# Reading a binder design run against a SiaB family protein kinase

Our target was a SiaB family protein kinase from Erwiniaceae, and our binder was a minibinder of 71 residues.

Target sequence: MVKLFLENHEQSQKVRRRLFSSFVEIAQNILRYSQDSRALSHNDQLYRFGSLSLRYDGGRYYLESANLVGSDASVQLRGDLDSLRVMNADEIKQAYRSRLRAESPVWSKGANIGLLTLARDVSEPLEYCFQPLEASELSAFWLKATICHD

Starting binder sequence: QNAIFYITIGGNPGQSLLDSEEIEEAEELFDRAQTNPELRKEVIKKVEEDFKNPKFTLISFIYLFLLFLLD

Modelled complex:
Amino acid sequence: MVKLFLENHEQSQKVRRRLFSSFVEIAQNILRYSQDSRALSHNDQLYRFGSLSLRYDGGRYYLESANLVGSDASVQLRGDLDSLRVMNADEIKQAYRSRLRAESPVWSKGANIGLLTLARDVSEPLEYCFQPLEASELSAFWLKATICHD
Amino acid sequence: QNAIFYITIGGNPGQSLLDSEEIEEAEELFDRAQTNPELRKEVIKKVEEDFKNPKFTLISFIYLFLLFLLD
């Protein structure tokens, strides 16, 4: 019983750590790419906005985000995410290590280290969607990171 | 499906984005706060101060999530 309790506590700590790290990276992504800009009531500076939520269902934690992106950001994000989608876990780990050492593969020159960190930490491949908005160059960008106990 | 945590993130990217050192510091704080209730109290105090004054940044949202995960 004591041994089982300690193992469960360790797994819970690992999940919380991954959730924390994933939240940081997703929040950075929103601020970097969002085209949902508004002035706050007290000043004229434009702020970039997006939503971020955590759900729990069936043993899985889902961190989900949504924000508007323009065409340049859409091309960049889709390219990065499409590249990650075709990589297995070992390839993602190697890409992450190479990026940290500044010995990056060609595709990762100037690549977003945040998306690599996120892809390394999720338990299932990152899910994403770009939905173009009618009569606009904006798209709704959706991202879902799934994390679960081992 | 109802979220167990939901937030609207907002900020000026030039003033709000964290560099790699700041991210490492936030992650170290998370690790330390897991076993240190006194440190959690300090984080609560910082969050309360941040949201009294409209100078909150990405780090304020990160601390809020930290407290949620450790509660």

Every structure and every change in binding you will hear about came out of a structure prediction model, and none of it was measured in the lab.

## Trial 1: P13E

The mutation was P13E, in the binder's loop just after its first strand. Scoring of P13E against the target placed it below the incumbent, here the starting design, in predicted binding. The old proline rested against the target's R48. The glutamate kept that contact, added one to the target's L46, and formed a backbone-to-backbone hydrogen bond with L46 as well. On paper that is a richer set of contacts, so they don't explain the drop. The incumbent kept P13.

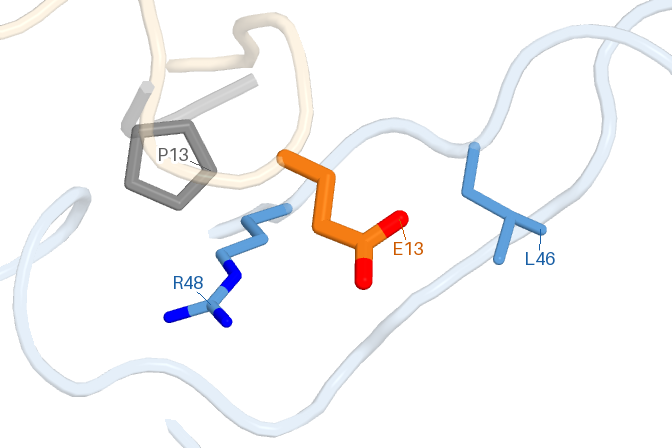
Close-up of P13E, with the old binder laid onto the new pose: old side chain gray, new one orange, and the target's L46 and R48 blue. In every panel, a dashed line is a polar contact in that particular model; only those that persist from model to model count as bonds in the text.

## Trial 2: L66I

Next came L66I, on the binder's third helix. Scoring L66I suggested much poorer predicted binding to the target. In the incumbent, L66 sat against the target's F20. With isoleucine, the model no longer settled on a placement it trusted, so we have no new contacts to read. Both side chains are greasy and equal in size; perhaps the different branching mattered, but that is only an inference. L66 stayed.

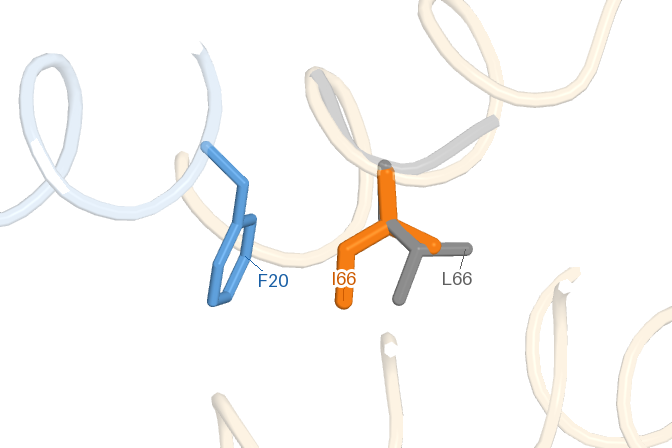
Close-up of L66I, with the target's F20 drawn.

## Trial 3: E27M

This mutation was E27M, on the binder's first helix. Predicted affinity after E27M stood far below that of the incumbent. The glutamate had been busy: a salt bridge with the target's R17, a hydrogen bond to the target's S21, and contact with F20. The methionine variant gave no trustworthy pose. The likely reason is charge, since methionine has none to offer R17. E27 was retained.

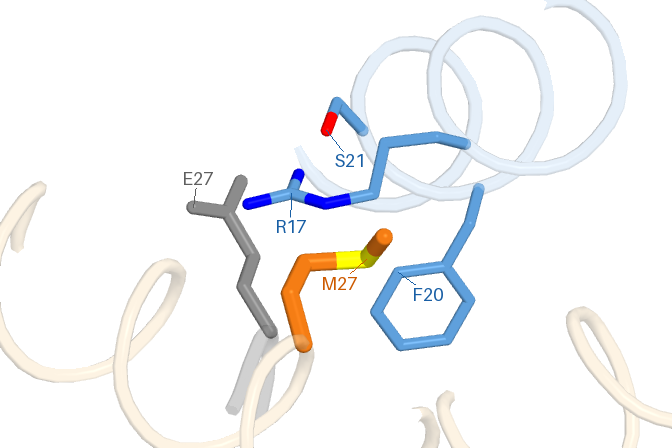
Close-up of E27M, with the variant laid onto the earlier design's pose and the target's R17, F20 and S21 drawn.

## Trial 4: G11I, A26L and E28D

Three mutations arrived together: G11I on the first strand, and A26L and E28D on the first helix. In the binder, when compared with the incumbent, the trio produced tighter predicted binding. I11 kept the backbone hydrogen bond with the target's R48 and added side-chain contact with L31. L26 touched the target's F20, as alanine had. D28, like the glutamate before it, had no steady contact. Elsewhere, the binder's F56 reached the target's L40 and Y47, while I7, I9 and L58 each lost a contact. Extra greasy surface at 11 and 26 may have helped, but nothing here separates the three. All three were carried forward in a new incumbent.

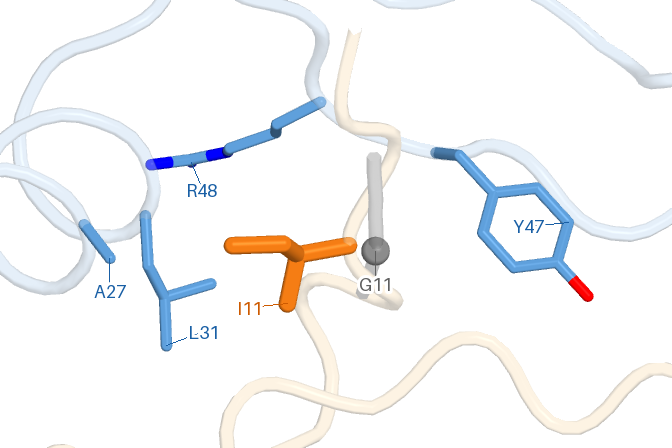
Close-up of G11I, with the target's A27, L31, Y47 and R48 drawn.

## Trial 5: I11V, P13Y and L26S

Now I11V, P13Y and L26S, together. Scoring of this set against the target placed it far below the incumbent in predicted binding. V11 held the same contacts as I11, with the target's L31 and R48. Y13 even gained some, touching S37 and forming a backbone hydrogen bond with L46. S26 still met the target's F20, but serine is small and polar, which may suit that aromatic ring less well than leucine. The trial can't assign the loss to any one change. None was kept.

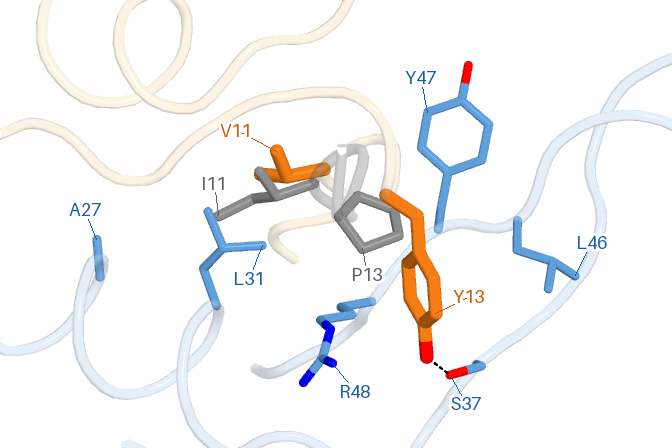
Close-up of P13Y and I11V, with the target's A27, L31, S37, L46, Y47 and R48 drawn.

## Trial 6: I7V

A single mutation on the first strand: I7V. Scoring I7V suggested essentially unchanged predicted binding to the target. The residue's tie to the target was a backbone hydrogen bond with L52, and valine kept it. Nearby, the binder's I9 traded contacts with the target's A27 and I30 for one with L52. Valine is a slightly smaller greasy side chain, so a small effect seems reasonable. The incumbent still carried I7.

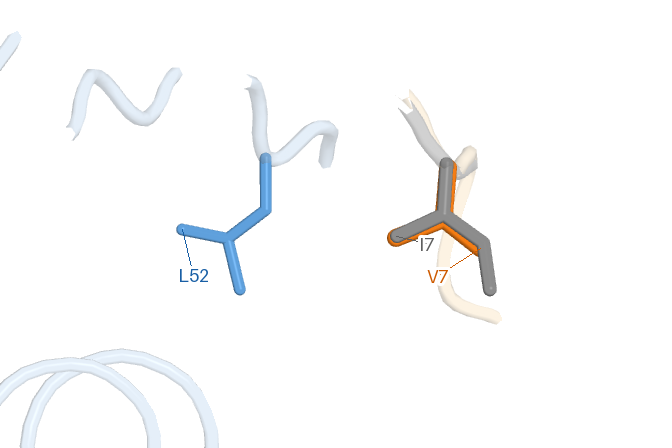
Close-up of I7V, with the target's L52 drawn.

## Trial 7: A3S, N12E and F61L

The set here was A3S near the start of the chain, N12E in the loop after the first strand, and F61L on the third helix. Predicted affinity after these mutations stood far below that of the incumbent. Positions 3 and 61 had only marginal contact with the target before and after. N12 had made a hydrogen bond to the target's Q45 and rested on Y47; E12 touched both residues but lost the hydrogen bond. That loss may have contributed, though the three changes can't be untangled. The incumbent was unchanged.

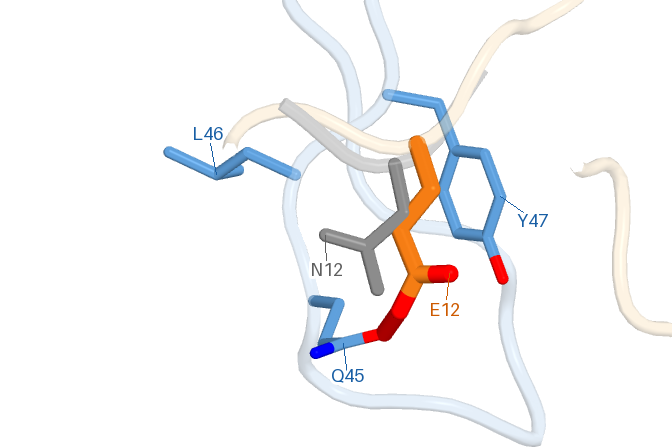
Close-up of N12E, with the target's Q45, L46 and Y47 drawn.

## Trial 8: L58H

One mutation on the third helix: L58H. L58H in the binder, when compared with the incumbent, produced much looser predicted binding. L58 had packed against the target's A27 and Q28. Histidine gave up A27, touched L31, and gained a hydrogen bond to Q28. That bond evidently didn't compensate in the model. My inference is that a polar ring is a poorer match than leucine for greasy neighbors such as A27 and L31. L58 stayed.

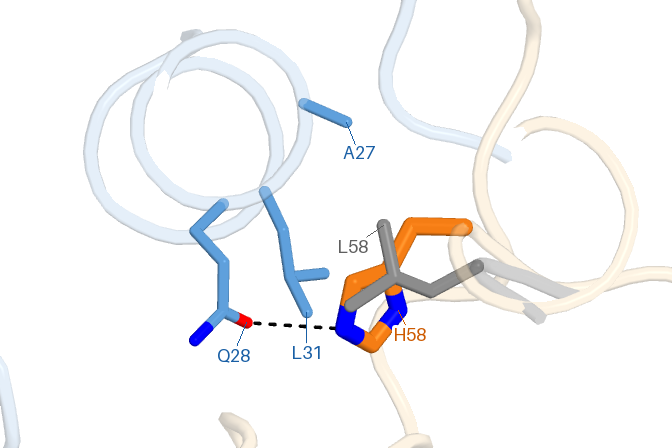
Close-up of L58H, with the target's A27, Q28 and L31 drawn.

## Trial 9: I11V, L17V and I62P

I11V again, now with L17V in a loop and I62P on the third helix. Scoring of the combination against the target placed it far below the incumbent in predicted binding, with no pose the model trusted. Before the change, I11 met the target's L31 and R48, L17 met Q28, L31 and R32, and I62 met F20, F23 and V24. Proline commonly disrupts helices, so I62P is a plausible culprit, though not an isolated one. The incumbent went on as before.

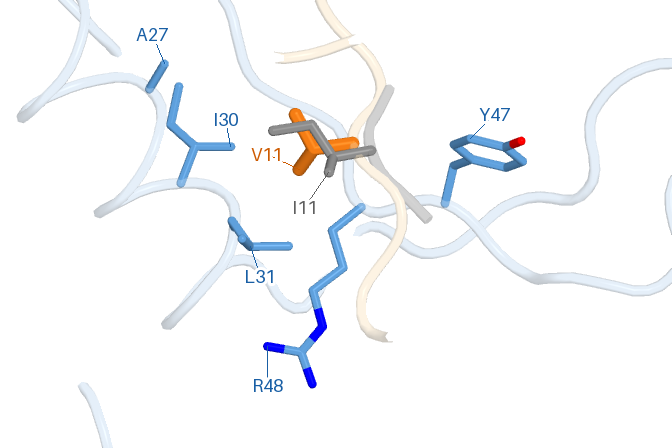
Close-up of I11V, with the target's A27, I30, L31, Y47 and R48 drawn.

## Trial 10: N2R

N2R sat near the start of the binder chain. Scoring N2R suggested roughly unchanged predicted binding to the target. The asparagine had only grazed the target's R55 and Y56. Arginine formed a salt bridge with the target's E7, a natural pairing of opposite charges, yet it brought no clear predicted gain. The contacts alone don't tell us why. The incumbent kept N2.

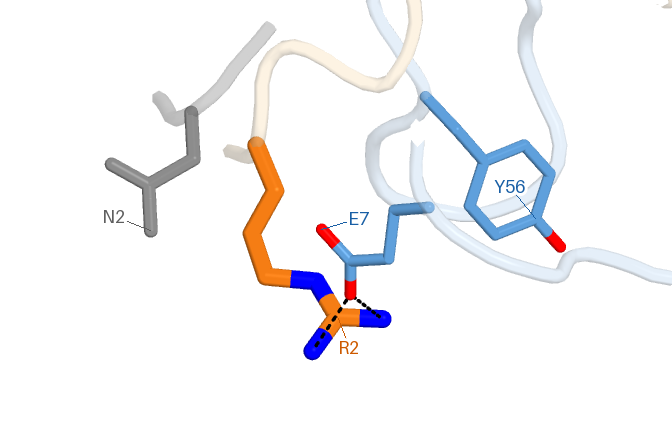
Close-up of N2R, with the target's E7 and Y56 drawn.

## Trial 11: I11L, Q15F and F30L

This time I11L on the first strand, Q15F in a loop and F30L on the first helix. Predicted affinity after the three stood far below that of the incumbent. L11 actually gained contacts, with the target's A27 and I30. F15 remained marginal beside L31. L30 kept the target's R16 and F20 but lost R17, and the binder's P13 let go of L46 and R48. Leucine is smaller than phenylalanine and not aromatic, which may have hurt at 30, but the blame is shared. None was adopted.

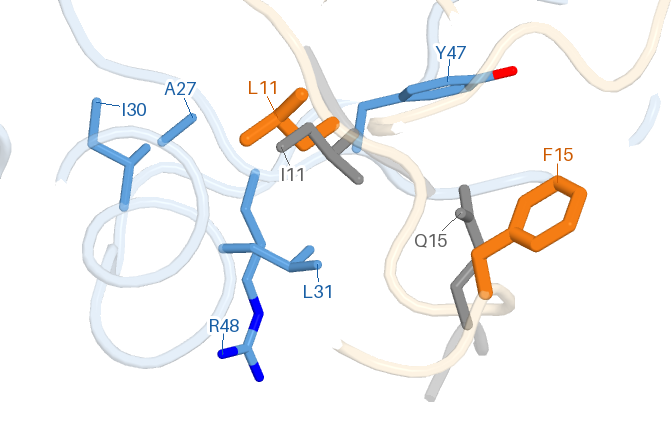
Close-up of I11L and Q15F, with the target's A27, I30, L31, Y47 and R48 drawn.

## Trial 12: Q1N, F5I and F65I

Q1N and F5I lay toward the start of the chain, and F65I on the third helix. In the binder, when compared with the incumbent, the three produced much looser predicted binding. N1 rested on the target's R55, and I5 kept its backbone hydrogen bond with L54 while adding side-chain contact there. The striking change was at 65: phenylalanine had touched the target's L19, F20, F23 and L54, and isoleucine touched only F23. A smaller side chain covering less greasy surface is a fair inference, not a proven cause. F65 and its neighbors were kept.

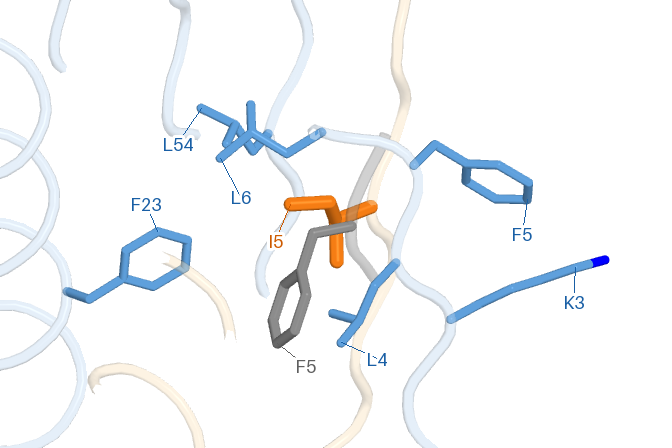
Close-up of F5I, with the target's K3, L4, F5, L6, F23 and L54 drawn.

## Trial 13: A3R, F65L and L66I

The set was A3R, F65L and L66I. Scoring of it against the target placed it far below the incumbent in predicted binding. R3 barely met the target's L54 and R55, much as alanine had. L65 kept the target's F20 and F23 but lost L19 and L54. I66 still touched F20, this time in a readable pose. Again, reduced coverage from position 65 is a possible reason, with the other two changes confounding it. The incumbent held.

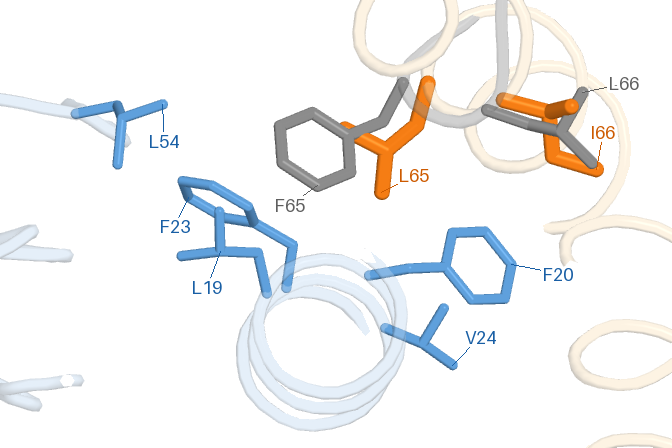
Close-up of F65L and L66I, with the target's L19, F20, F23, V24 and L54 drawn.

## Trial 14: L17Y, L26E and L69R

Here we had L17Y, L26E and L69R. Scoring the three together suggested much poorer predicted binding to the target, and the model found no reliable pose. In the incumbent, L17 met the target's Q28, L31 and R32, L26 met F20, and L69 met R16, L19 and F20. Two of the mutations put charge where greasy side chains had been, a likely penalty, though the trial can't apportion it. All three leucines remained.

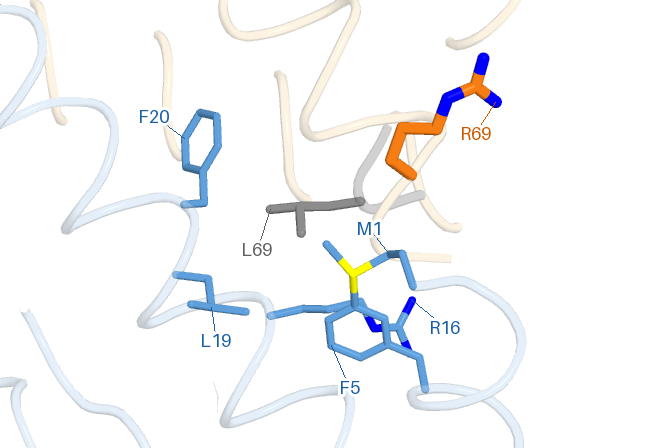
Close-up of L69R, with the variant laid onto the earlier design's pose and the target's M1, F5, R16, L19 and F20 drawn.

## Trial 15: I11V, E27K and F65Y

I11V returned with E27K and F65Y. Predicted affinity after this trio stood far below that of the incumbent. V11 kept its contacts. Y65 gained a side-chain hydrogen bond to the backbone of the target's L19 but lost L54. K27 kept a hydrogen bond to the target's S21, lost the salt bridge with R17, and sat near R120, another positive charge. That reversal of charge is the likeliest reason, though the mutations weren't tested apart. The incumbent stood.

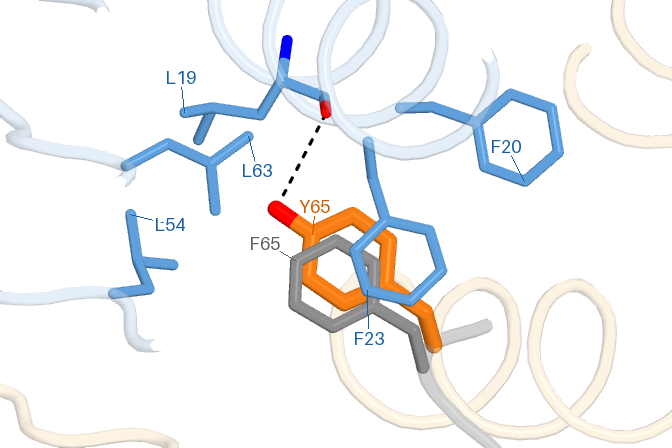
Close-up of F65Y, with the target's L19, F20, F23, L54 and L63 drawn.

## Trial 16: I7K, L26V and L70F

The mutations were I7K, L26V and L70F. In the binder, when compared with the incumbent, they produced much looser predicted binding, again without a dependable pose. I7 had paired its backbone with the target's L52, L26 had touched F20, and L70 had only brushed R16. With no new contacts to compare, the cause stays open. The incumbent was left alone.

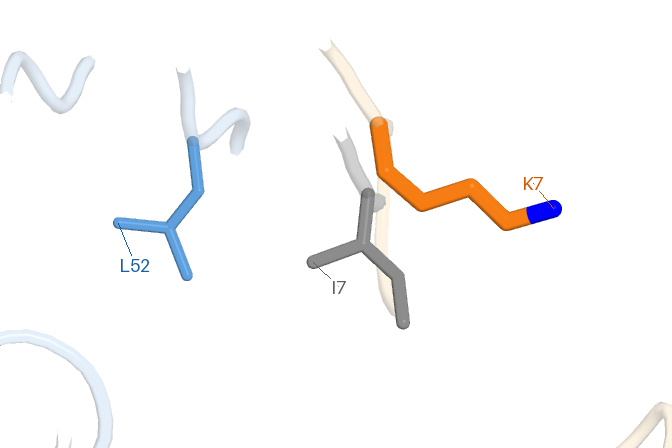
Close-up of I7K, with the target's L52 drawn.

## Trial 17: I9M, L17F and I62M

Next, I9M, L17F and I62M. Scoring of the set against the target placed it below the incumbent in predicted binding. M9 kept its backbone bond with the target's G50 but swapped A27 and I30 for F23. F17 lost Q28, and M62 lost F20. Meanwhile the binder's I4 gained a backbone hydrogen bond with the target's E7. All three new side chains are still greasy, so polarity isn't the answer, and the mixed contacts don't give a clear one. The isoleucines and leucine stayed.

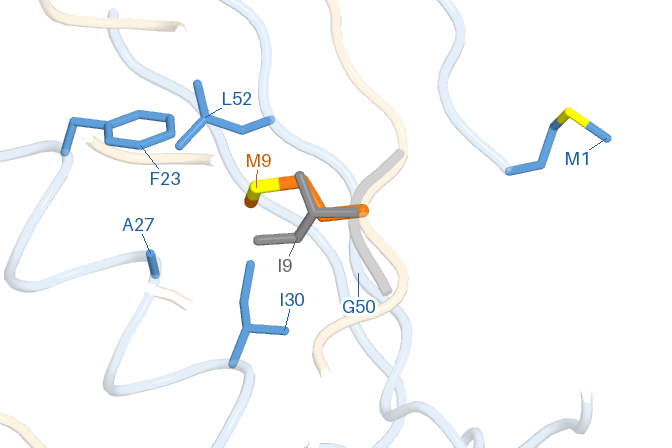
Close-up of I9M, with the target's M1, F23, A27, I30, G50 and L52 drawn.

## Trial 18: F5N, T8V and I9V

Three mutations on the first strand: F5N, T8V and I9V. Scoring them together suggested much poorer predicted binding to the target. N5 kept the backbone bond with the target's L54 and added a side-chain hydrogen bond to L54's backbone. V8 stayed marginal, and V9 kept the target's I30 and G50 but lost A27. Around them, the binder's I4 lost its backbone bond with L54, while A3 gained one with Y56. A disturbed strand pairing may be the reason, whichever mutation set it off. The incumbent's strand was kept.

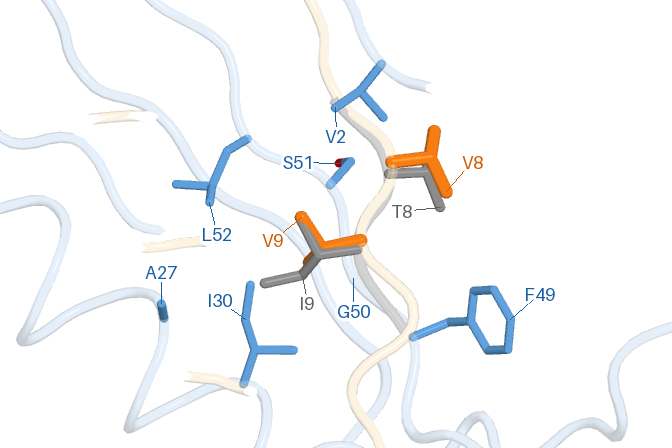
Close-up of I9V and T8V, with the target's V2, A27, I30, F49, G50, S51 and L52 drawn.

## Trial 19: G10K

G10K was also on the first strand. Predicted affinity after G10K stood above that of the incumbent. The glycine had barely met the target's Y47, R48 and F49; lysine settled against Y47 and F49. There were costs: N12 lost its hydrogen bond to the target's Q45, and F56 lost L40. Glycine has no side chain to offer, so lysine's long one probably helped by covering those two aromatic residues. G10K was carried forward.

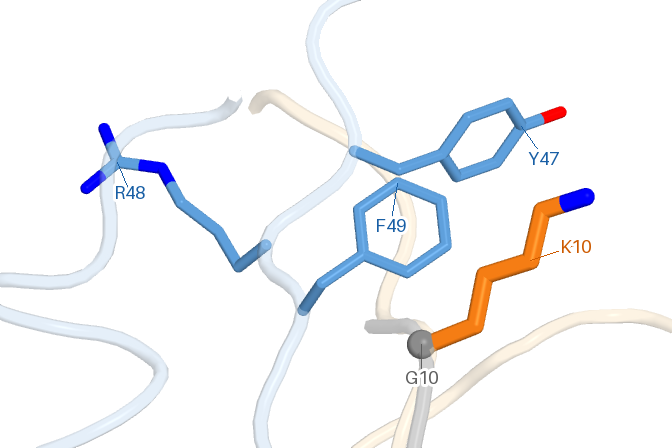
Close-up of G10K, with the target's Y47, R48 and F49 drawn.

## The best design

That last variant was the overall best, predicted to bind far better than the starting design. It carried G10K, G11I, A26L and E28D.

Final binder sequence: QNAIFYITIKINPGQSLLDSEEIEELEDLFDRAQTNPELRKEVIKKVEEDFKNPKFTLISFIYLFLLFLLD

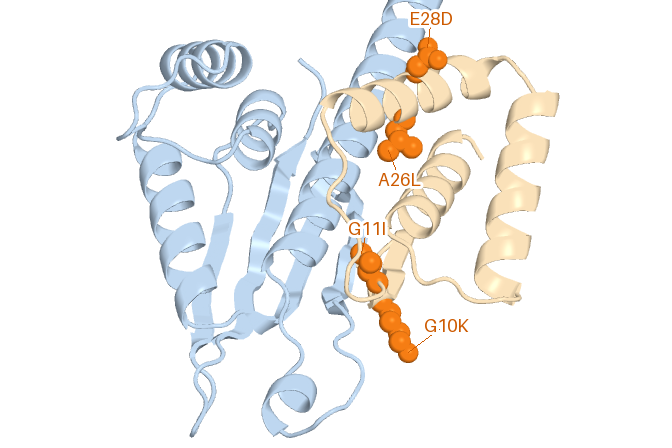
The whole final complex, target pale blue and binder pale orange, with the side chains that differ from the start shown as orange spheres.

## What this target wants from a binder

The predictions favor a first strand that pairs its backbone with the target's R48, G50, L52 and L54. Along it, a long side chain at 10 helped on its own, lying over the target's Y47 and F49. Isoleucine at 11 arrived in a winning group; valine and leucine there appeared only in losing groups, so their own effect is unknown. Position 7 accepted valine.

The helices need greasy side chains facing the target's F20, F23, V24 and A27. Leucine is favored at 58 and 66, where single mutations to histidine and isoleucine did badly. Phenylalanine at 65 looks valuable, since isoleucine, leucine and tyrosine all sat in losing groups, but it was never tested alone. Leucine at 26 has similar, equally tangled support.

At 27, keep the negative charge facing the target's R17: methionine alone was far worse, and lysine fared no better in company. Avoid glutamate at 13, and be wary of proline within the helices or charge among the greasy contacts, though those last two warnings rest on combined mutations. Finally, don't just count contacts: P13E, L58H and N2R each gained a polar or charged interaction without any predicted improvement.